# An antibody Fv against a Sel1 repeat protein

Our starting design was an antibody Fv that sat across a largely helical surface of a Sel1 repeat protein from Pseudomonadota, with both VH and VL in contact. The structures and binding effects we will follow all came from structure prediction, so they are plausible guesses and not measurements.

The target sequence: MVNDARGRAMVNLAEVAPLICVPLNREDLDFLVKADAGSADAQNDIGQLFSNAGKPKIALYWLEQAARQGHADAMQWLGRCYIGGEGVPKNKNIGFMWIAKAAAHGHVIAQAQMQDSFTFRLQQV

The starting Fv: VH: QVQLVQSGAEVKKPGASVKVSCKAFGYTFTDYYMHWVRQAPGQGLEWVGWIFGGSGATRYAQKFQGRVTMTRDTSISTAYMELSRLRSDDTAVYYCARADDLDIGTLDSWGQGTMVTVSS VL: DIQMTQSPSSVSASVGDRVTIACQASQYIRYALNWYQQRPGKAPQLLIYKASTLQSGVPSRFSGSGSGTDFTLTINSLQPEDFATYYCQQAYSLPVTFGGGTKLEIK

The predicted pose of the binder on its target:
């Protein structure tokens, strides 16, 4: 049996992944272990993996963890989920808040969104 | 059904300007970006810039800064790209392509293209 | 700017073959990778976005994979209509940039 650097039981995470019906390779399982250990980069990567696999509720869990740690890509992706209603009911205000935070953290796409479209769309109400 | 219909082919002399139009159908024009992408004969795709339909905000590739102007008319859901001081290496097919404001770099619908030929 | 490198530049194949096209980004772009198909004389069409998500109406014989910097487009069981040029494109940063294209020709 192989444990991570903290001695946690990595086998349980690998055994749960197939139950969520997403094909995961060894690299994906390594990301899961790092994400569970608190790595914001790993949390973002696994969140985007689940989003691409059509599992938006599971994706949101991981993206929110990374976003709360200030991960700009996770913030931008999470904002898109709220605006588009992927895995949650649509909420443009929460979505715009996360996009604005991502822009403040230097996220180039989020900065363009805020400058070009999102602030303008809010003002039209 | 989303559709982008562009103006017809143009033949220009060096030093002239060209203005290509792209009329949008089947969606709310003011909610989307319109990109312009060109393709020289036998070559790959090159991004020229974009305009956001709602605000009219623009961004241009550095190569075209100072020579390109993108505008739109929201009353007829039409985007325009004007390229000035034309050179022979501006000969290309110019495409308009749409992106929503959630995924601003993904070009989900394309116009048919407008051939611009610059010859002396 | 993020440079996108495609390989091979061209490939010859027969109907029914499996073809794989590679795309490499000069920097980490996560899953922000799109694939376009351009048939001769036609405009490009979006095929795959977010590295692996098929655009509506795209046949399931197309698939995309990869993340970070290395991506692949796979076409299973080629059909006559699949002989075209394929472009990858990053949507991670500005300006958006395209690969040089891969021309898929009938053998």
């Amino acid at each position: 049996m192989v444990n991570d650097a903290r001695g946690r039981a990595m086998v349980n995470l690998a055994e749960v992944a197939p139950l969520i019906c997403v094909p995961l390779n060894r690299e994906d399982l390594d990301f899961l272990v790092k994400a569970d250990a608190g790595s914001a980069d790993a949390q973002n990567d696994i969140g985007q993996l689940f989003s691409n696999a059509g599992k938006p509720k599971i994706a949101l869990y991981w993206l929110e963890q990374a976003a709360r740690q200030g991960h700009a890509d996770a913030m931008q992706w999470l904002g898109r989920c709220y605006i588009g209603g992927e895995g949650v009911p649509k909420n443009k205000n929460i979505g715009f808040m996360w996009i604005a935070k991502a822009a403040a953290h230097g996220h180039v796409i989020a900065q363009a969104q805020m400058q070009d479209s999102f602030t303008f769309r809010l003002q039209q109400v | 059904q989303v559709q982008l219909v562009q103006s017809g082919a143009e033949v220009k002399k060096p030093g002239a300007s060209v203005k290509v139009s792209c009329k949008a159908f089947g969606y709310t024009f003011t909610d989307y970006y319109m990109h312009w992408v060109r393709q020289a004969p036998g070559q790959g795709l090159e991004w020229v810039g974009w305009i956001f339909g709602g605000s009219g905000a623009t961004r241009y590739a550095q190569k075209f800064q100072g020579r390109v102007t993108m505008t739109r008319d929201t009353s007829i859901s039409t985007a325009y790209m004007e390229l000035s001081r034309l050179r022979s290496d501006d000969t290309a097919v110019y495409y308009c392509a749409r992106a929503d404001d959630l995924d601003i770099g993904t070009l989900d619908s394309w116009g048919q293209g407008t051939m611009v030929t610059v010859s002396s | 700017d993020i440079q996108m490198t495609q390989s091979p530049s061209s490939v010859s194949a027969s109907v029914g073959d499996r073809v794989t096209i590679a795309c490499q980004a000069s920097q980490y772009i996560r899953y922000a990778l799109n694939w376009y198909q351009q048939r001769p004389g036609k405009a490009p069409q979006l095929l795959i976005y977010k590295a692996s998500t098929l655009q509506s109406g795209v046949p399931s014989r197309f698939s995309g994979s990869g993340s970070g910097t290395d991506f692949t487009l796979t076409i299973n069981s080629l059909q006559p209509e699949d002989f075209a040029t394929y472009y990858c494109q990053q949507a991670y940063s500005l300006p958006v940039t395209f690969g040089g294209g891969t021309k898929l020709e009938i053998k």

Residues are numbered sequentially along each chain, not by an antibody scheme. VH covered the target from I109 to R121 and reached over to R80 and I83 with its CDR3. VL lay along target D45, Q48 and N52, and also met H71, D73, W77, V108 and I109. Each new design was made from, and compared with, the best so far, which we will call the incumbent.

## The VL loops and the tip of VH CDR3

We began with VL R30Y, in CDR1. The arginine had formed salt bridges with target D45 and D73 and a hydrogen bond with H71. Predicted affinity improved over the start, and this design became the incumbent. The tyrosine rested against target D45 and hydrogen-bonded to D73. A ring with a hydroxyl may have fitted this acidic patch better than a flexible, charged chain did.

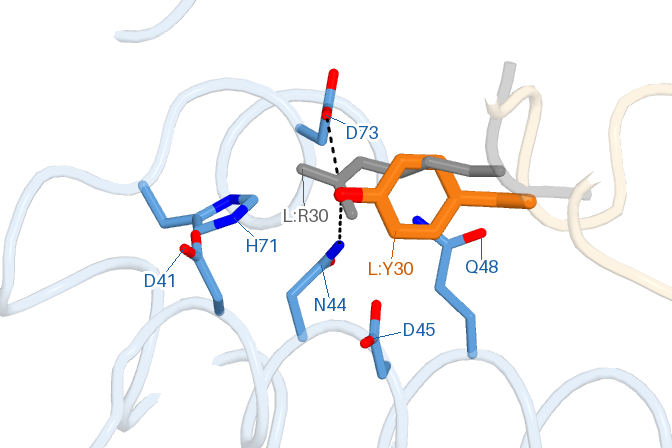
VL R30Y is shown near target D45, H71 and D73, with the old side chain gray, the new one orange and the target's residues blue. Here and below, any dashes link polar atoms that lie close in one sampled model; some don't hold up in repeat predictions, and the text doesn't count them.

Next came VH L102N, in CDR3, where the leucine lay against target I83 while its backbone hydrogen-bonded to R80. This design was predicted to bind far less strongly than the incumbent, and we kept leucine. The model could not place the variant reliably, so we had no contacts to read. A polar amide was presumably a poor partner for the hydrophobic target I83.

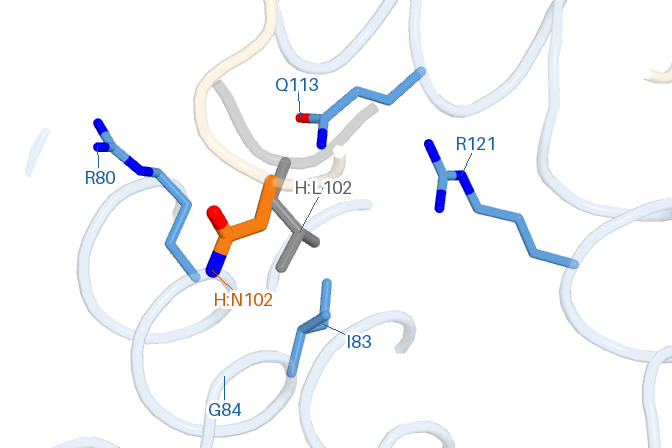
VH L102N is shown with target R80, I83, G84 and Q113.

VL K50Y changed a CDR2 lysine that leaned on target W77. With the incumbent as reference, computed affinity fell sharply, and the lysine stayed. No dependable binding geometry emerged. Perhaps the site had room for a slender, flexible chain but not for a rigid ring, though we had no contacts to confirm that.

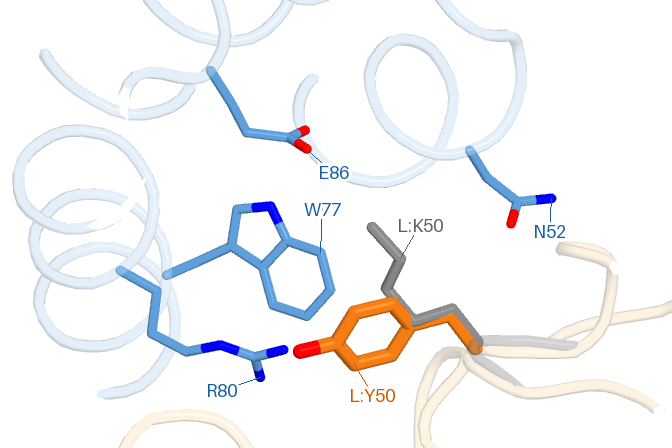
VL K50Y, overlaid on the earlier design's pose, is shown with target N52, W77, R80 and E86.

## VH around target D116 and S117

VH A57S added a hydroxyl to a CDR2 alanine that touched target D116. Per the model, the substitution probably boosted affinity, and it was carried forward alongside VL R30Y. The serine touched target D116 just as alanine had, so the contacts did not explain the gain. A small polar group may simply have been a better neighbor for a carboxylate.

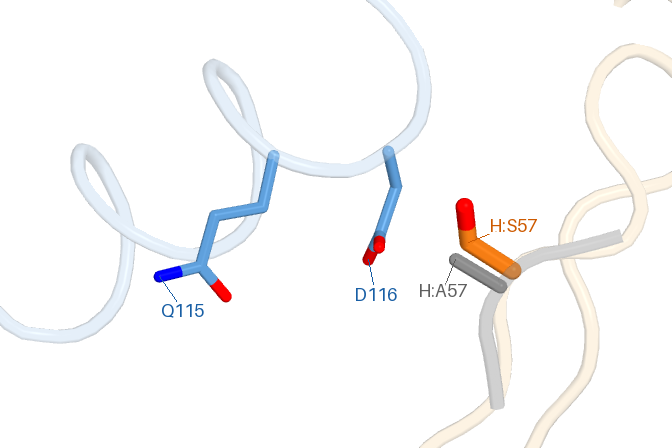
VH A57S is shown beside target Q115 and D116.

VH F33 was then tried in CDR1, through the substitution Y33F. The tyrosine had rested on target D116 and S117 and hydrogen-bonded to S117. In the prediction, removing its hydroxyl appeared to impair binding severely, and tyrosine was retained. Phenylalanine touched the same residues without the hydrogen bond. New contacts from VH R59, including a salt bridge to target D116, did not compensate, which suggested that this polar spot needed the hydroxyl.

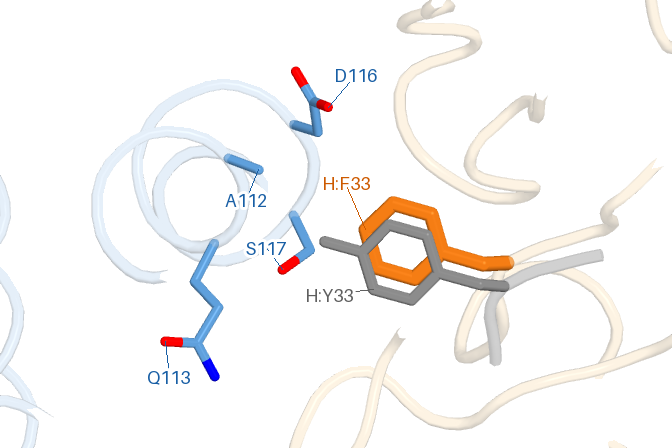
VH Y33F is shown with target A112, Q113, D116 and S117.

VH D101Y replaced a CDR3 aspartate that touched target S117 and F118, formed a salt bridge with R121, and bonded through its backbone to Q113. The result was a gain in predicted binding, and the substitution joined the incumbent. The tyrosine kept the backbone bond, added a hydrogen bond to the backbone of target Q113, and nestled among F96, Q113, D116 and F120. Burying a ring among aromatic neighbors probably outweighed the lost salt bridge. The surroundings shifted too: VH S55 gained a hydrogen bond to target D116, while VH Y33 lost its bond to S117.

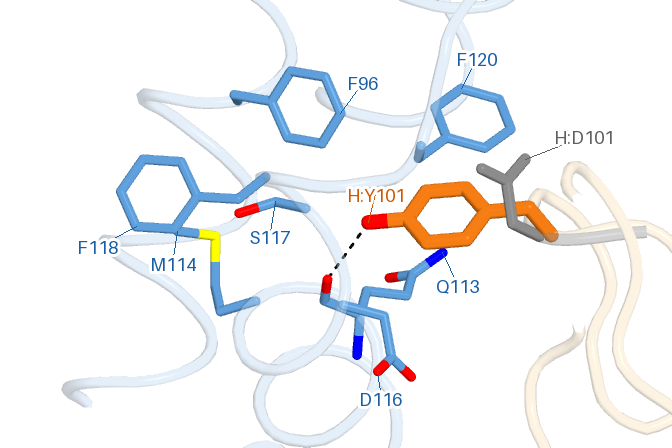
VH D101Y is shown among target F96, Q113, D116, S117, F118 and F120.

## Along VH CDR3 and CDR2

VH L102D took us back to the leucine that lay on target I83 and bonded through its backbone to R80. Predicted affinity showed a steep decline from the incumbent, which stood. The aspartate preserved both contacts, so their presence alone explained little. Taken together with asparagine, it suggested that target I83 needed a nonpolar partner, and that the nearby R80 could not make a carboxylate worthwhile.

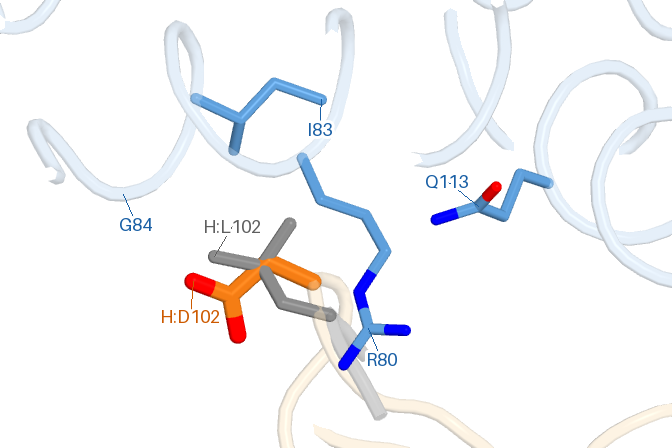
VH L102D is shown with target R80, I83, G84 and Q113.

Further along that loop, VH I104L swapped an isoleucine touching target I109 for its isomer. The design was expected to bind about as strongly as the incumbent, so isoleucine remained. Leucine also met target I109, and this hydrophobic contact seemed tolerant of either branching pattern. Elsewhere, VH Y33 gained contact with target D116, and VL S52 lost a hydrogen bond to target N52.

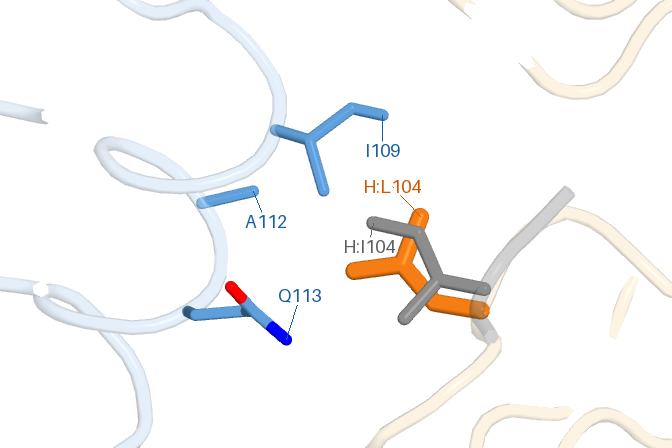
VH I104L is shown near target I109, A112 and Q113.

In CDR2, VH S55H replaced a serine that hydrogen-bonded to target D116 and touched T119. Modelled affinity decreased greatly relative to the incumbent, and we kept serine. Histidine bonded to target T119 in place of D116, and VH F52 lost contact with target F120. The larger side chain probably unsettled its neighbor as well as giving up a useful bond.

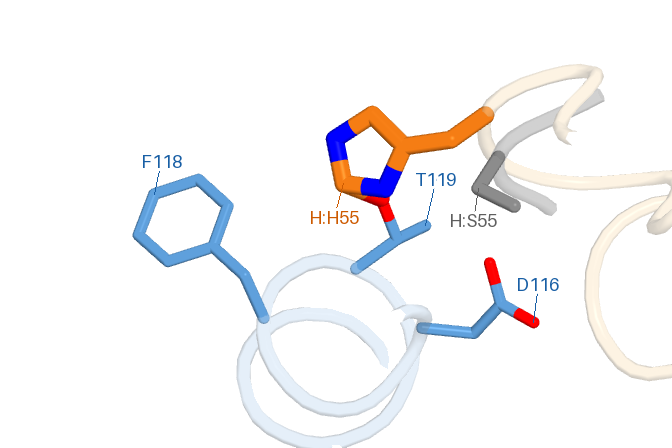
VH S55H is shown with target D116, F118 and T119.

VH Y101R altered the CDR3 tyrosine that sat among target F96, D116 and F120 and hydrogen-bonded to Q113. According to the model, it probably lowered affinity a great deal, and tyrosine stayed. The complex was too uncertain to interpret. Still, tyrosine had now outranked both an acidic and a basic residue here, consistent with a preference for an uncharged ring.

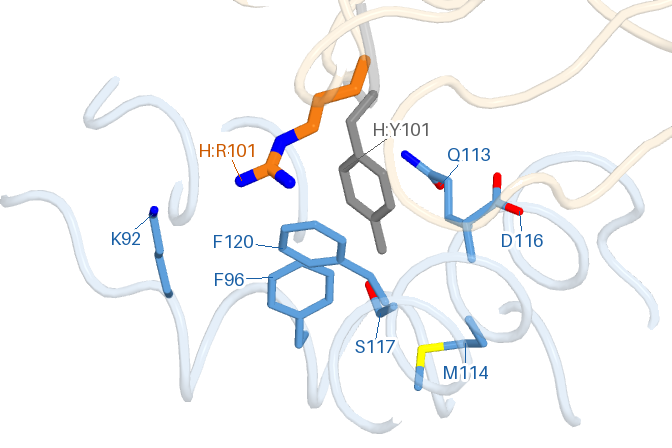
VH Y101R is shown with target K92, F96, Q113, D116 and F120.

VH F52R put arginine in place of a CDR2 phenylalanine that lay against target D116 and F120. The substitution appeared to weaken predicted binding drastically and was set aside. The model offered no trustworthy arrangement for the pair. One reasonable inference was that any attraction to target D116 could not replace the packing of a flat ring against F120.

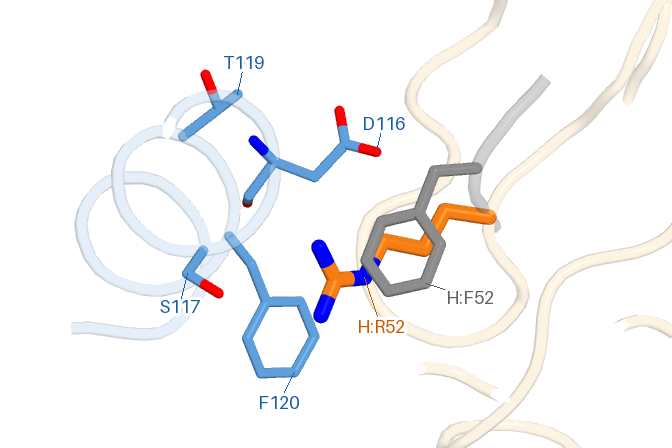
VH F52R is shown near target D116, S117, T119 and F120.

VH S57T added a methyl group to the CDR2 serine, which by now touched target Q115 and hydrogen-bonded to D116. For predicted binding, the result was rough parity with the incumbent, and serine was retained. Threonine made the same contacts, suggesting that the hydroxyl did the work and the methyl was merely accommodated.

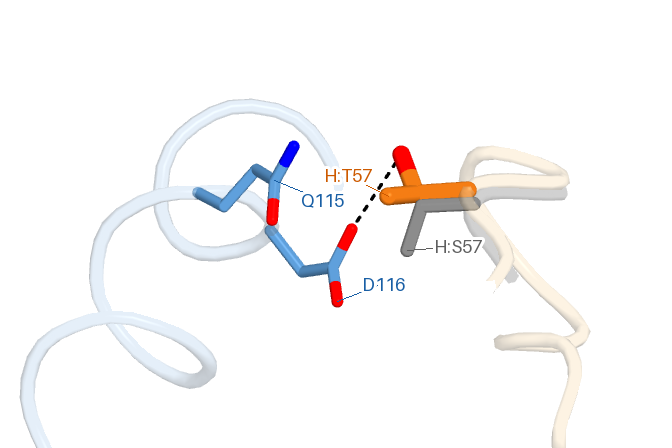
VH S57T is shown beside target Q115 and D116.

VH S55Y revisited the serine that bonded to target D116 and rested on T119. Computed affinity declined from the incumbent, which again stayed in place. The tyrosine only grazed target Q115, D116 and T119, and VH F52 once more lost contact with target F120. Histidine and tyrosine thus pointed the same way: this position probably needed a short side chain to engage D116 without disturbing the loop.

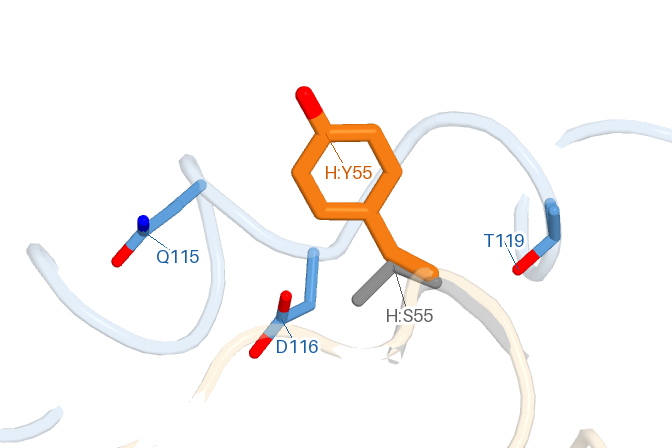
VH S55Y is shown with target Q115, D116 and T119.

## VL beside target Q48, L49 and N52

VL Y31L changed a CDR1 tyrosine that stretched across target Q48, L49 and N52. This design was predicted to bind much more weakly than the incumbent and was not kept. Leucine reached only target Q48. Its neighbors shifted as well, with VL Y28 losing its packing against target D45 and VL Y30 leaving target N44 for H71 and D73. The broad ring probably both covered the helix and helped position the loop.

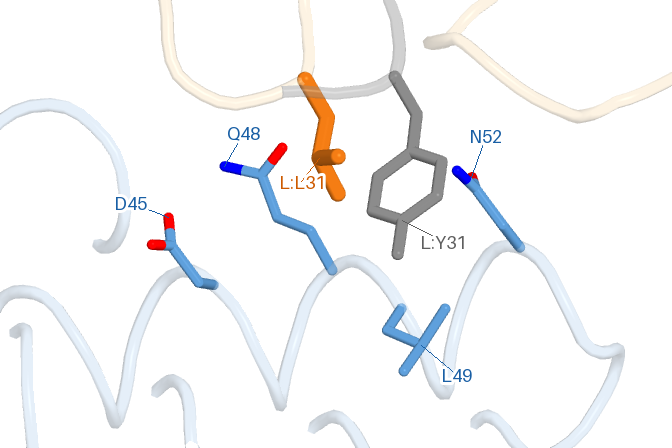
VL Y31L is shown with target D45, Q48, L49 and N52.

VL S52Y replaced a CDR2 serine that hydrogen-bonded to target N52. Against the incumbent, expected affinity decreased, so serine stayed. The tyrosine made only glancing contact with target L49 and N52, while VL Y28 and Y30 lost some of their contacts along the same helix. Since the serine's bond had also vanished with VH I104L at no evident cost, the disturbance from a bulky ring seemed the likelier cause.

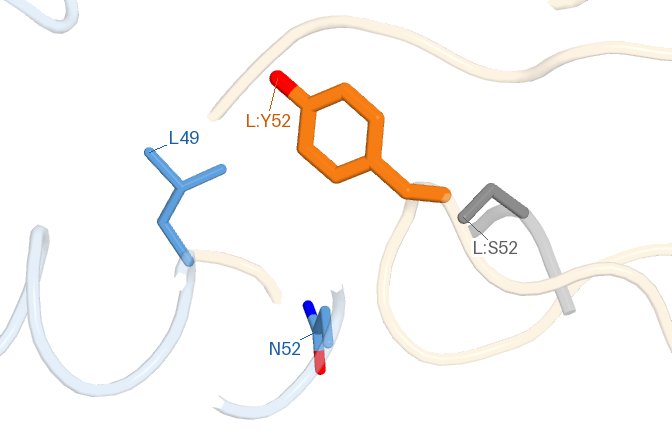
VL S52Y is shown beside target L49 and N52.

## The interface as a whole

The best design of the series carried VL R30Y + VH A57S + VH D101Y. It was predicted to bind far better than the start, and its interface was modelled with confidence.

Its sequence: VH: QVQLVQSGAEVKKPGASVKVSCKAFGYTFTDYYMHWVRQAPGQGLEWVGWIFGGSGSTRYAQKFQGRVTMTRDTSISTAYMELSRLRSDDTAVYYCARADYLDIGTLDSWGQGTMVTVSS VL: DIQMTQSPSSVSASVGDRVTIACQASQYIYYALNWYQQRPGKAPQLLIYKASTLQSGVPSRFSGSGSGTDFTLTINSLQPEDFATYYCQQAYSLPVTFGGGTKLEIK

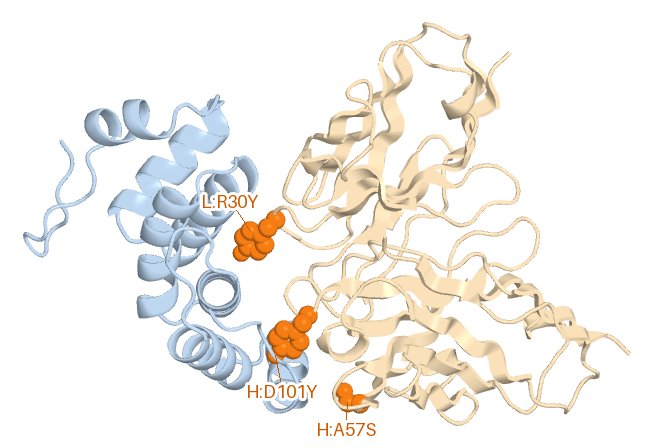
The whole final complex is shown with the target pale blue, the binder pale orange and the side chains that differ from the start as orange spheres.

So what did this target want? In VH, the predictions favored aromatic rings at 101 and 52, facing the target surface around F96 and F120, and a hydrophobic leucine at 102 against target I83. Around target D116 they favored hydroxyls: tyrosine at VH 33, serine at VH 55, and serine or threonine at VH 57. Either isoleucine or leucine served at VH 104.

In VL, they favored tyrosines at 30 and 31 along the target helix from N44 to N52, with lysine retained at VL 50 and serine at VL 52. VH W50 and D103 and VL Y28, Y92 and L94 also contacted the target, but were never varied.

The predictions argued against small polar or acidic residues at VH 102, charges in place of the rings at VH 52 and 101, and trimming the tyrosines at VH 33 and VL 31. They also disfavored bulky rings at VH 55, VL 50 and VL 52. An added ring was favored where it could both lie against the target and make a hydrogen bond.